Researcher: The target is a phage protein with this sequence: MQVIKIEYEVTDHKLGGNYHFTEIAANVDAAVAYLEKNFTGLVDVTTDTVDYSDNPPVRVYHHTKERVDEDGDWDYPRETKIELYFEEVIE

The starting binder is a nanobody, numbered sequentially along its chain: QVQLAESGGGLVQPGGSLRLSCSASGGDTNFDVMGWYRQAPGKQRELVASILIFNDDITNYADSVKGRFTISRDNVEKRVYLEMNNLKPEDTAVYYCNADDFNDDYWGQGTQVTVSS

Modelled complex:
């Protein structure tokens, strides 16, 4: 059975680092609908991404959450990279 | 509208303990991280502890509180806790609950913690 693995990479100075986590969706359309619901201003960069691996991502997205500090001045944003992969599961 | 409500602050002697609680209500509460920050008079706000909501095993602590403070969460009640042990005068500050989703940051109003002889 084929599903979609959604891989997140979050870079956030507020959290002190770089974090990875995953979710599973039934198919590409379900994954895209889920991401569009949860992210405002999601940017599809699939065609701008070069990947020579044996299992390249089906979609690549970037998201930037801009921030200000307690004084209202620019602060480091949260940046999220999202990759969708076909994943086989044992039937 | 998302609202964060802190409780558990107060006055305590050095070596004492406090447990802070933060609950979230209103709006969509699909946060991916929650945490605690503190600000002492004349200092910048600093991270104390954070926890990734999607993975309970990932926590982060300021070096000054490691081994003394523990962050935890309760998914059923949408709460995060900060258990503070072996409190020191330098822990005196206003403590703020913080919650993030991918689009927005939310802050509580703060609760005063005072550690004094």
């Amino acid at each position: 059975m084929q599903v979609i693995k959604i891989e997140y990479e979050v870079t956030d100075h507020k959290l002190g680092g770089n974090y990875h986590f995953t979710e599973i969706a039934a198919n590409v359309d379900a994954a895209v609908a889920y991401l569009e619901k949860n992210f405002t201003g999601l940017v599809d960069v699939t065609t701008d991404t070069v990947d020579y691996s044996d299992n390249p991502p089906v979609r690549v997205y970037h998201h930037t959450k801009e921030r200000v500090d307690e004084d209202g001045d620019w602060d480091y944003p949260r940046e999220t990279k999202i990759e969708l992969y076909f994943e086989e599961v044992i039937e | 509208q998302v609202q964060l409500a802190e409780s558990g602050g107060g006055l305590v002697q050095p070596g004492g303990s406090l447990r802070l609680s933060c609950s979230a209500s209103g709006g969509d509460t699909n946060f991916d991280v929650m945490g605690w920050y503190r600000q002492a008079p004349g200092k910048q706000r600093e991270l104390v502890a954070s926890i990734l909501i999607f993975n309970d095993d990932i926590t982060n602590y300021a070096d000054s509180v490691k081994g003394r403070f523990t962050i935890s969460r309760d998914n059923v009640e949408k709460r995060v806790y900060l258990e503070m042990n072996n409190l020191k005068p330098e822990d005196t500050a206003v403590y703020y609950c913080n919650a993030d989703d991918f689009n927005d940051d939310y802050w509580g109003q703060g609760t005063q913690v005072t550690v004094s002889s």

What does the site look like?

Modeller: The structures and binding outcomes here are all computed, not measured. The binder's CDR2 rests on the target's aromatic Y19 and F21, while CDR3 reaches F39, T40 and a basic patch of K14, K65, R67 and R78. Each mutant is compared with the baseline, the best design so far.

Researcher: True or false: with F102L and D104G, the binder is predicted to bind less well than the baseline.

Modeller: True, far less well, with no reliable placement on the target. In the baseline, F102 lies against target F21, F39 and R78, and D104 has a backbone hydrogen bond to target K65. Leucine offers less surface and glycine may loosen the loop, so either could be responsible.

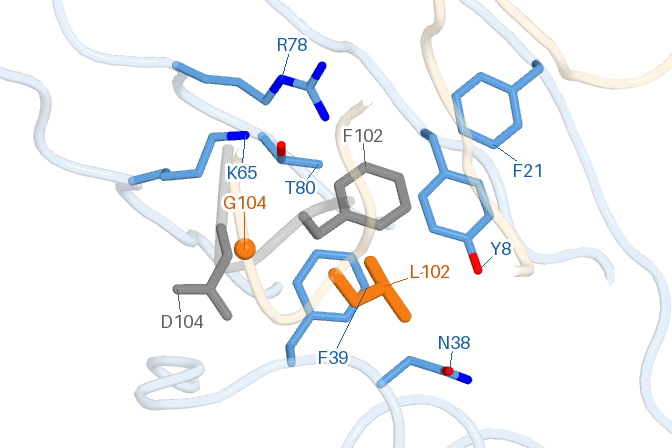
F102L and D104G laid onto the baseline pose near target F21, F39 and K65, with old side chains gray, new ones orange and target residues blue. Throughout, dashed lines are the polar contacts of just the one model drawn; the text follows the consensus of the predictions, so the two can differ.

Researcher: Do F54S and N103L hurt predicted binding?

Modeller: Yes, severely, and the docking becomes uncertain. Serine removes the ring that meets target F21. Leucine cannot make N103's hydrogen bonds to target H63 and the backbone of N38 and T40. The two losses cannot be separated here.

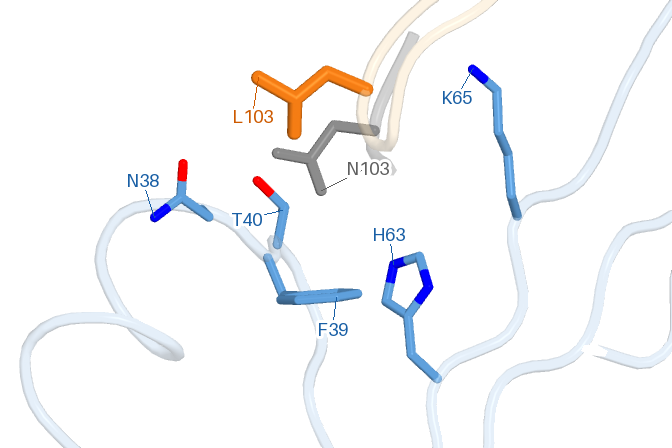
N103L near target N38, F39, T40 and H63.

Researcher: Do L52N and D100E leave predicted binding intact?

Modeller: Yes, and they improve it, making this the new baseline. N52 still touches target Y19, which binder N55 now meets in place of I58. E100 keeps the salt bridges to target K65 and R67, trades K14 for R78, and is no longer close to the acidic D12. Glutamate's longer reach may suit this patch, though neither substitution is tested alone.

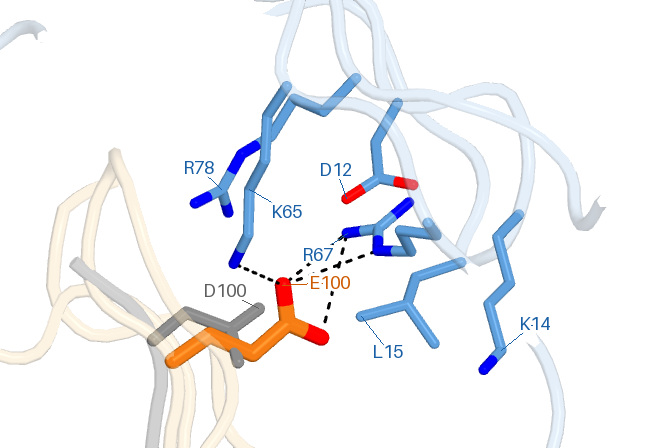
D100E among target D12, K14, K65, R67 and R78.

Researcher: Claim: the N103H mutant and the baseline are expected to bind about equally. True or false?

Modeller: False; the mutant is predicted to be far worse, with no dependable binding arrangement. N103 nestles against target F39 and T40 and hydrogen-bonds to the backbone of N38 and T40. Histidine is polar too, but its bulkier ring probably cannot reproduce the amide's geometry.

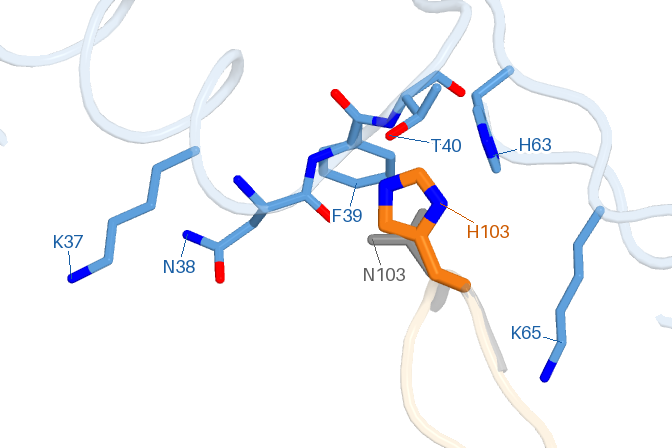
N103H beside target N38, F39 and T40.

Researcher: Is the mutant with V33I and F54Y predicted to be the better binder?

Modeller: No, it is comparable, so the baseline stays. I33 in CDR1 still meets target L15, and Y54 still meets F21. Binder F102 picks up target V10 and R78 without a clear benefit. Both substitutions largely preserve the original chemistry.

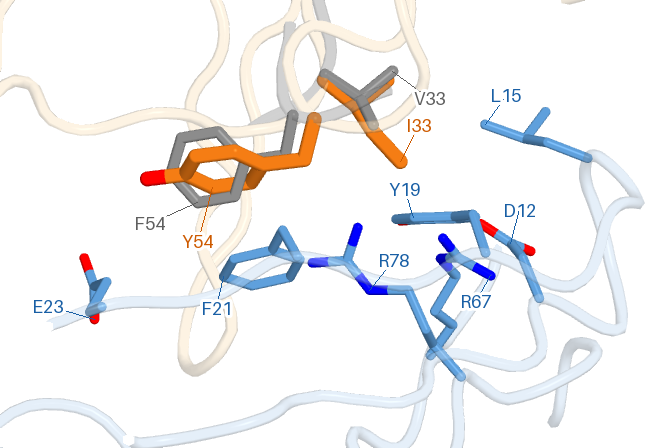
V33I and F54Y near target L15, Y19 and F21.

Researcher: True or false: with N52S and D105N, predicted binding falls below the baseline.

Modeller: True, far below, and the complex cannot be modelled with confidence. Serine has less reach toward target Y19, and asparagine lacks the charge behind D105's salt bridge to target K65. Either or both may matter.

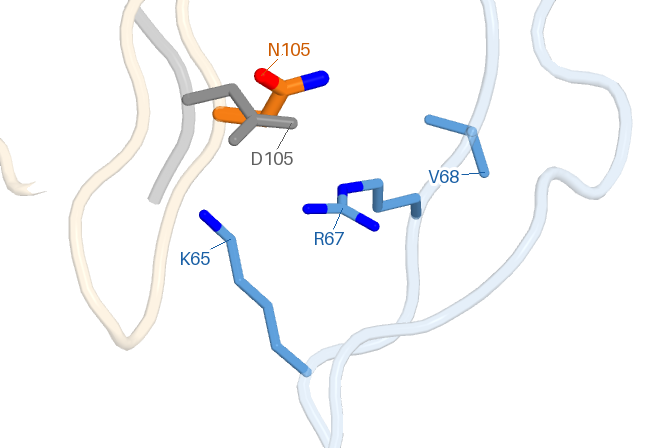
D105N near target K65 and R67.

Researcher: Are N55I and D104E expected to hurt binding?

Modeller: Yes, they weaken predicted binding. I55 touches target F21 as well as Y19, and E104 keeps the backbone hydrogen bond to target K65. However, binder V33 loses target L15, and framework R45 loses its backbone hydrogen bond to target E70. The local gain may come with a poorer overall fit.

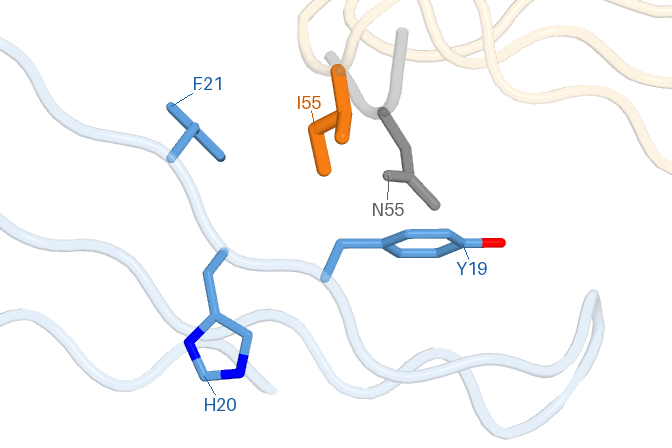
N55I beside target Y19, H20 and F21.

Researcher: Does F102R leave predicted binding intact?

Modeller: Yes, essentially untouched, and the baseline stays. Arginine keeps the contact with target F39, gives up F21 and forms a salt bridge with E23. The charge pair plausibly offsets the lost ring contact.

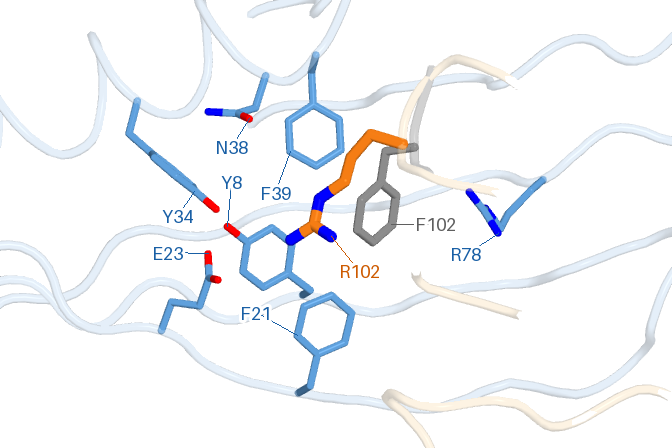
F102R near target F21, E23 and F39.

Researcher: Claim: N52W with N55M gives about the same predicted binding as the baseline. True or false?

Modeller: False; it is worse. W52 spreads from target Y19 to V10 and R78, M55 shifts from Y19 to F21, and framework Y37 and L47 gain target K14 and L15. These added contacts do not explain the decline, though crowding in CDR2 is possible.

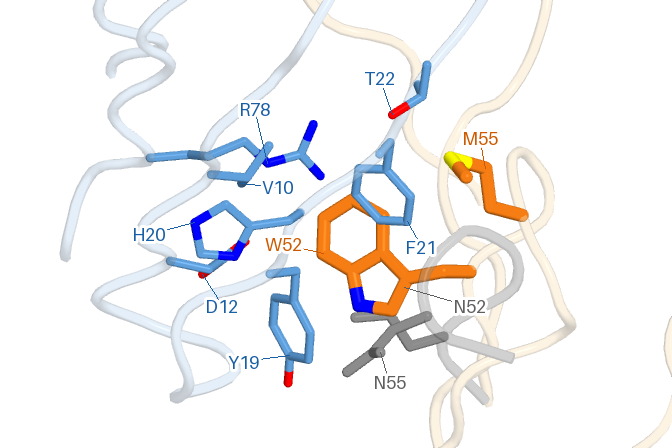
N52W and N55M near target V10, Y19, F21 and R78.

Researcher: Is the F102W mutant predicted to be the better binder?

Modeller: Yes, and it becomes the baseline. Tryptophan keeps target F21 and F39 and adds V10 and R78, although binder N103 loses a hydrogen bond to target T40. The larger ring seems to cover this mostly nonpolar surface more fully, and here the gain belongs to one substitution.

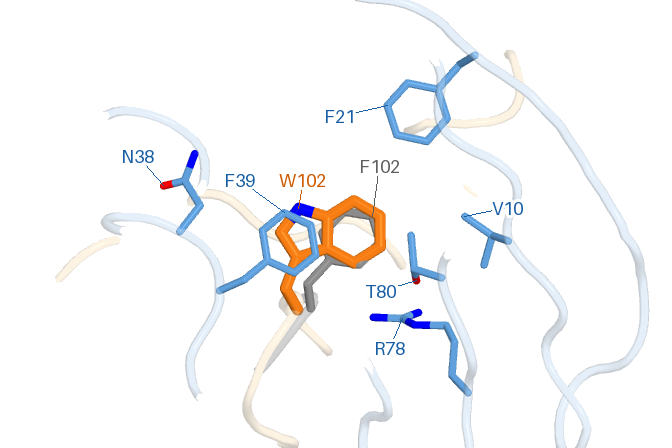
F102W among target V10, F21, F39 and R78.

Researcher: True or false: with N55D, the binder is expected to bind less well than the baseline.

Modeller: True. N55 rests against target Y19, whereas aspartate only grazes Y19 and H20. Binder F54 gains target V10 and Y19, while W102 trades R78 for Y8. Since the side chains are similar in size, the new charge is the likely problem beside this aromatic surface.

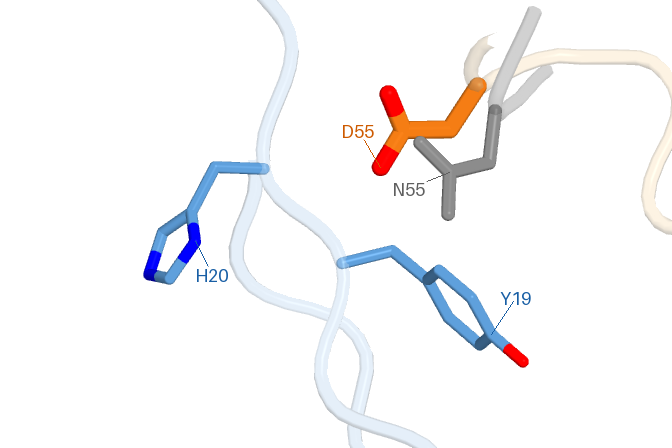
N55D next to target Y19 and H20.

Researcher: Do D32Q and N52I hurt predicted binding?

Modeller: No, they help, and the baseline takes both. Q32 gives up the salt bridge to target R78 and finds no lasting partner. I52 loses a hydrogen bond to target Y19 but stays against it, and binder F54 gains V10 and Y19. Target K65 still touches binder E100, but loses that salt bridge and its hydrogen bonds to the D101 and D104 backbone. Better nonpolar packing may outweigh these losses, though the credit cannot be divided.

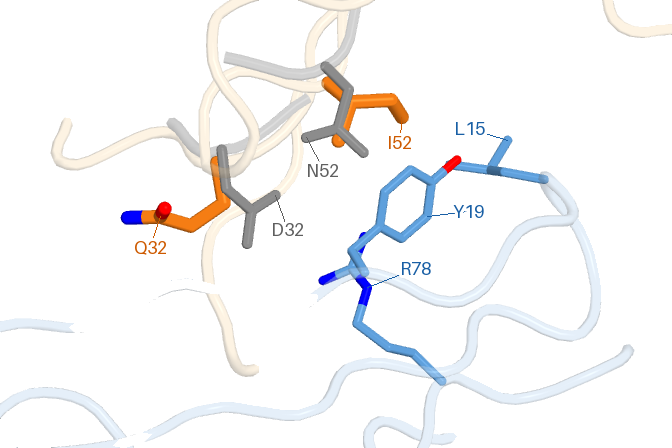
N52I and D32Q near target L15, Y19 and R78.

Researcher: Do V33N and W102Q leave predicted binding intact?

Modeller: No, they impair it. N33 still touches target L15, but with a polar group. Q102 keeps target F39 and makes a backbone hydrogen bond to R78, yet loses V10 and F21. Binder Q32 and Q39 gain hydrogen bonds, which apparently do not make up for the lost nonpolar contact.

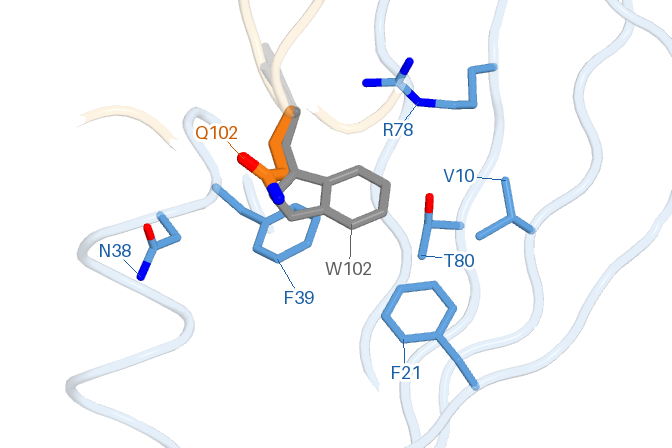
W102Q near target V10, F21, F39 and R78.

Researcher: Claim: the mutant with F54G and D101N is expected to match the baseline. True or false?

Modeller: False; predicted binding is weaker. Glycine leaves none of F54's contact with target V10, Y19 and F21, and binder N55 also loses Y19. D101 only skims target K65 and R78, while N101 makes a backbone hydrogen bond to R78. The missing ring is a plausible cause, but it is not isolated.

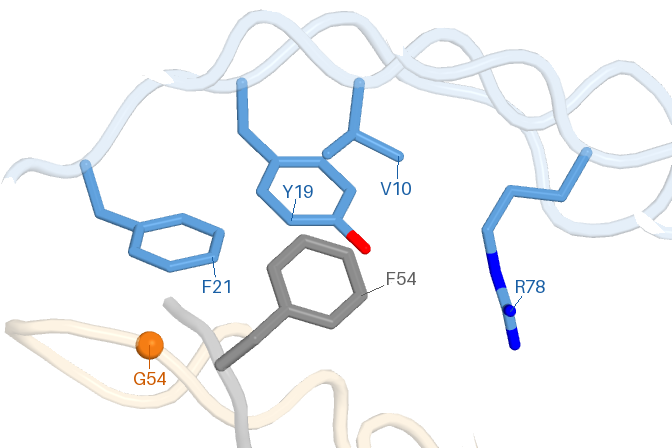
F54G beside target V10, Y19 and F21.

Researcher: Is the D101I mutant predicted to be the better binder?

Modeller: No, it is far worse, with no trustworthy docked position. D101's faint contacts with target K65 and R78 do not explain so large a drop. Aspartate may help shape CDR3 or complement the nearby positive charge.

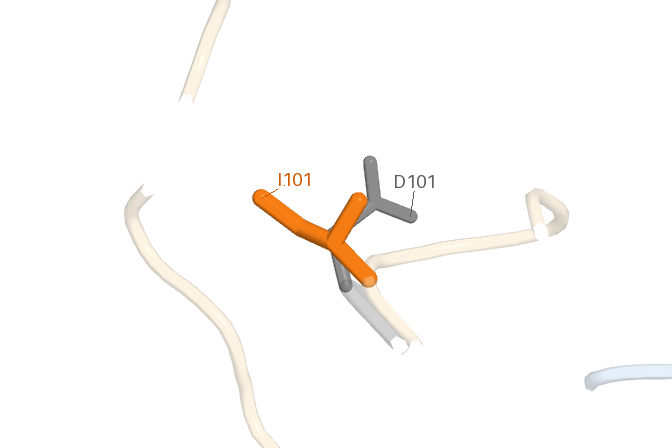
D101I, with no target residue close enough to be drawn.

Researcher: True or false: with I52V and D101S, predicted binding drops below the baseline.

Modeller: True. V52 still meets target Y19, and S101 skims target K65 and R78 as aspartate does, so the contacts offer little explanation. Valine's smaller surface or the lost charge could contribute.

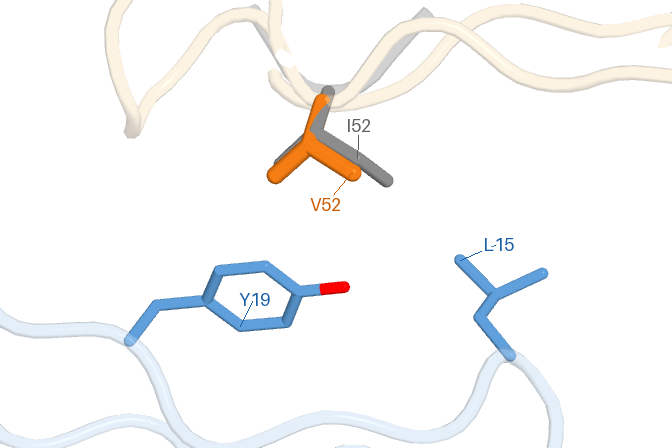
I52V near target L15 and Y19.

Researcher: Which design is best overall?

Modeller: The one carrying D32Q, L52I, D100E and F102W relative to the start. It has a confidently modelled interface and is predicted to bind far better than the starting nanobody. Its sequence is: QVQLAESGGGLVQPGGSLRLSCSASGGDTNFQVMGWYRQAPGKQRELVASIIIFNDDITNYADSVKGRFTISRDNVEKRVYLEMNNLKPEDTAVYYCNAEDWNDDYWGQGTQVTVSS

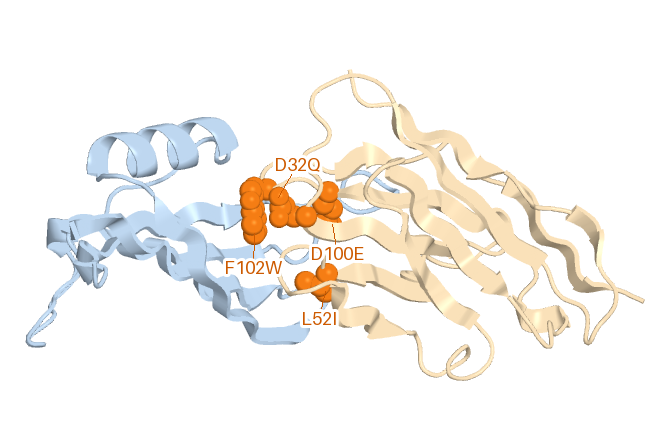
The final complex, with the target pale blue, the binder pale orange and side chains that differ from the start as orange spheres.

Researcher: So what does this target want from a binder?

Modeller: The predictions favor broad rings over target V10, Y19, F21 and F39. That means tryptophan at binder position 102 and an aromatic at 54, supported by isoleucine at 52 and neutral asparagine at 55. They also favor acidic E100 and D105 facing target K65, R67 and R78, and N103's compact amide against the backbone of target N38 and T40. Binder V33, Y37, R45 and L47 complete the interface at target K14, L15 and E70.

The clearest substitutions to avoid are N103H, D101I and N55D, each predicted to weaken binding on its own. Shrinking 54, enlarging 52 and 55 together, and neutralizing 105 also look unfavorable, though that evidence comes from paired substitutions. Extra contacts alone do not ensure better predicted binding, and a residue with little contact, like D101, can still matter.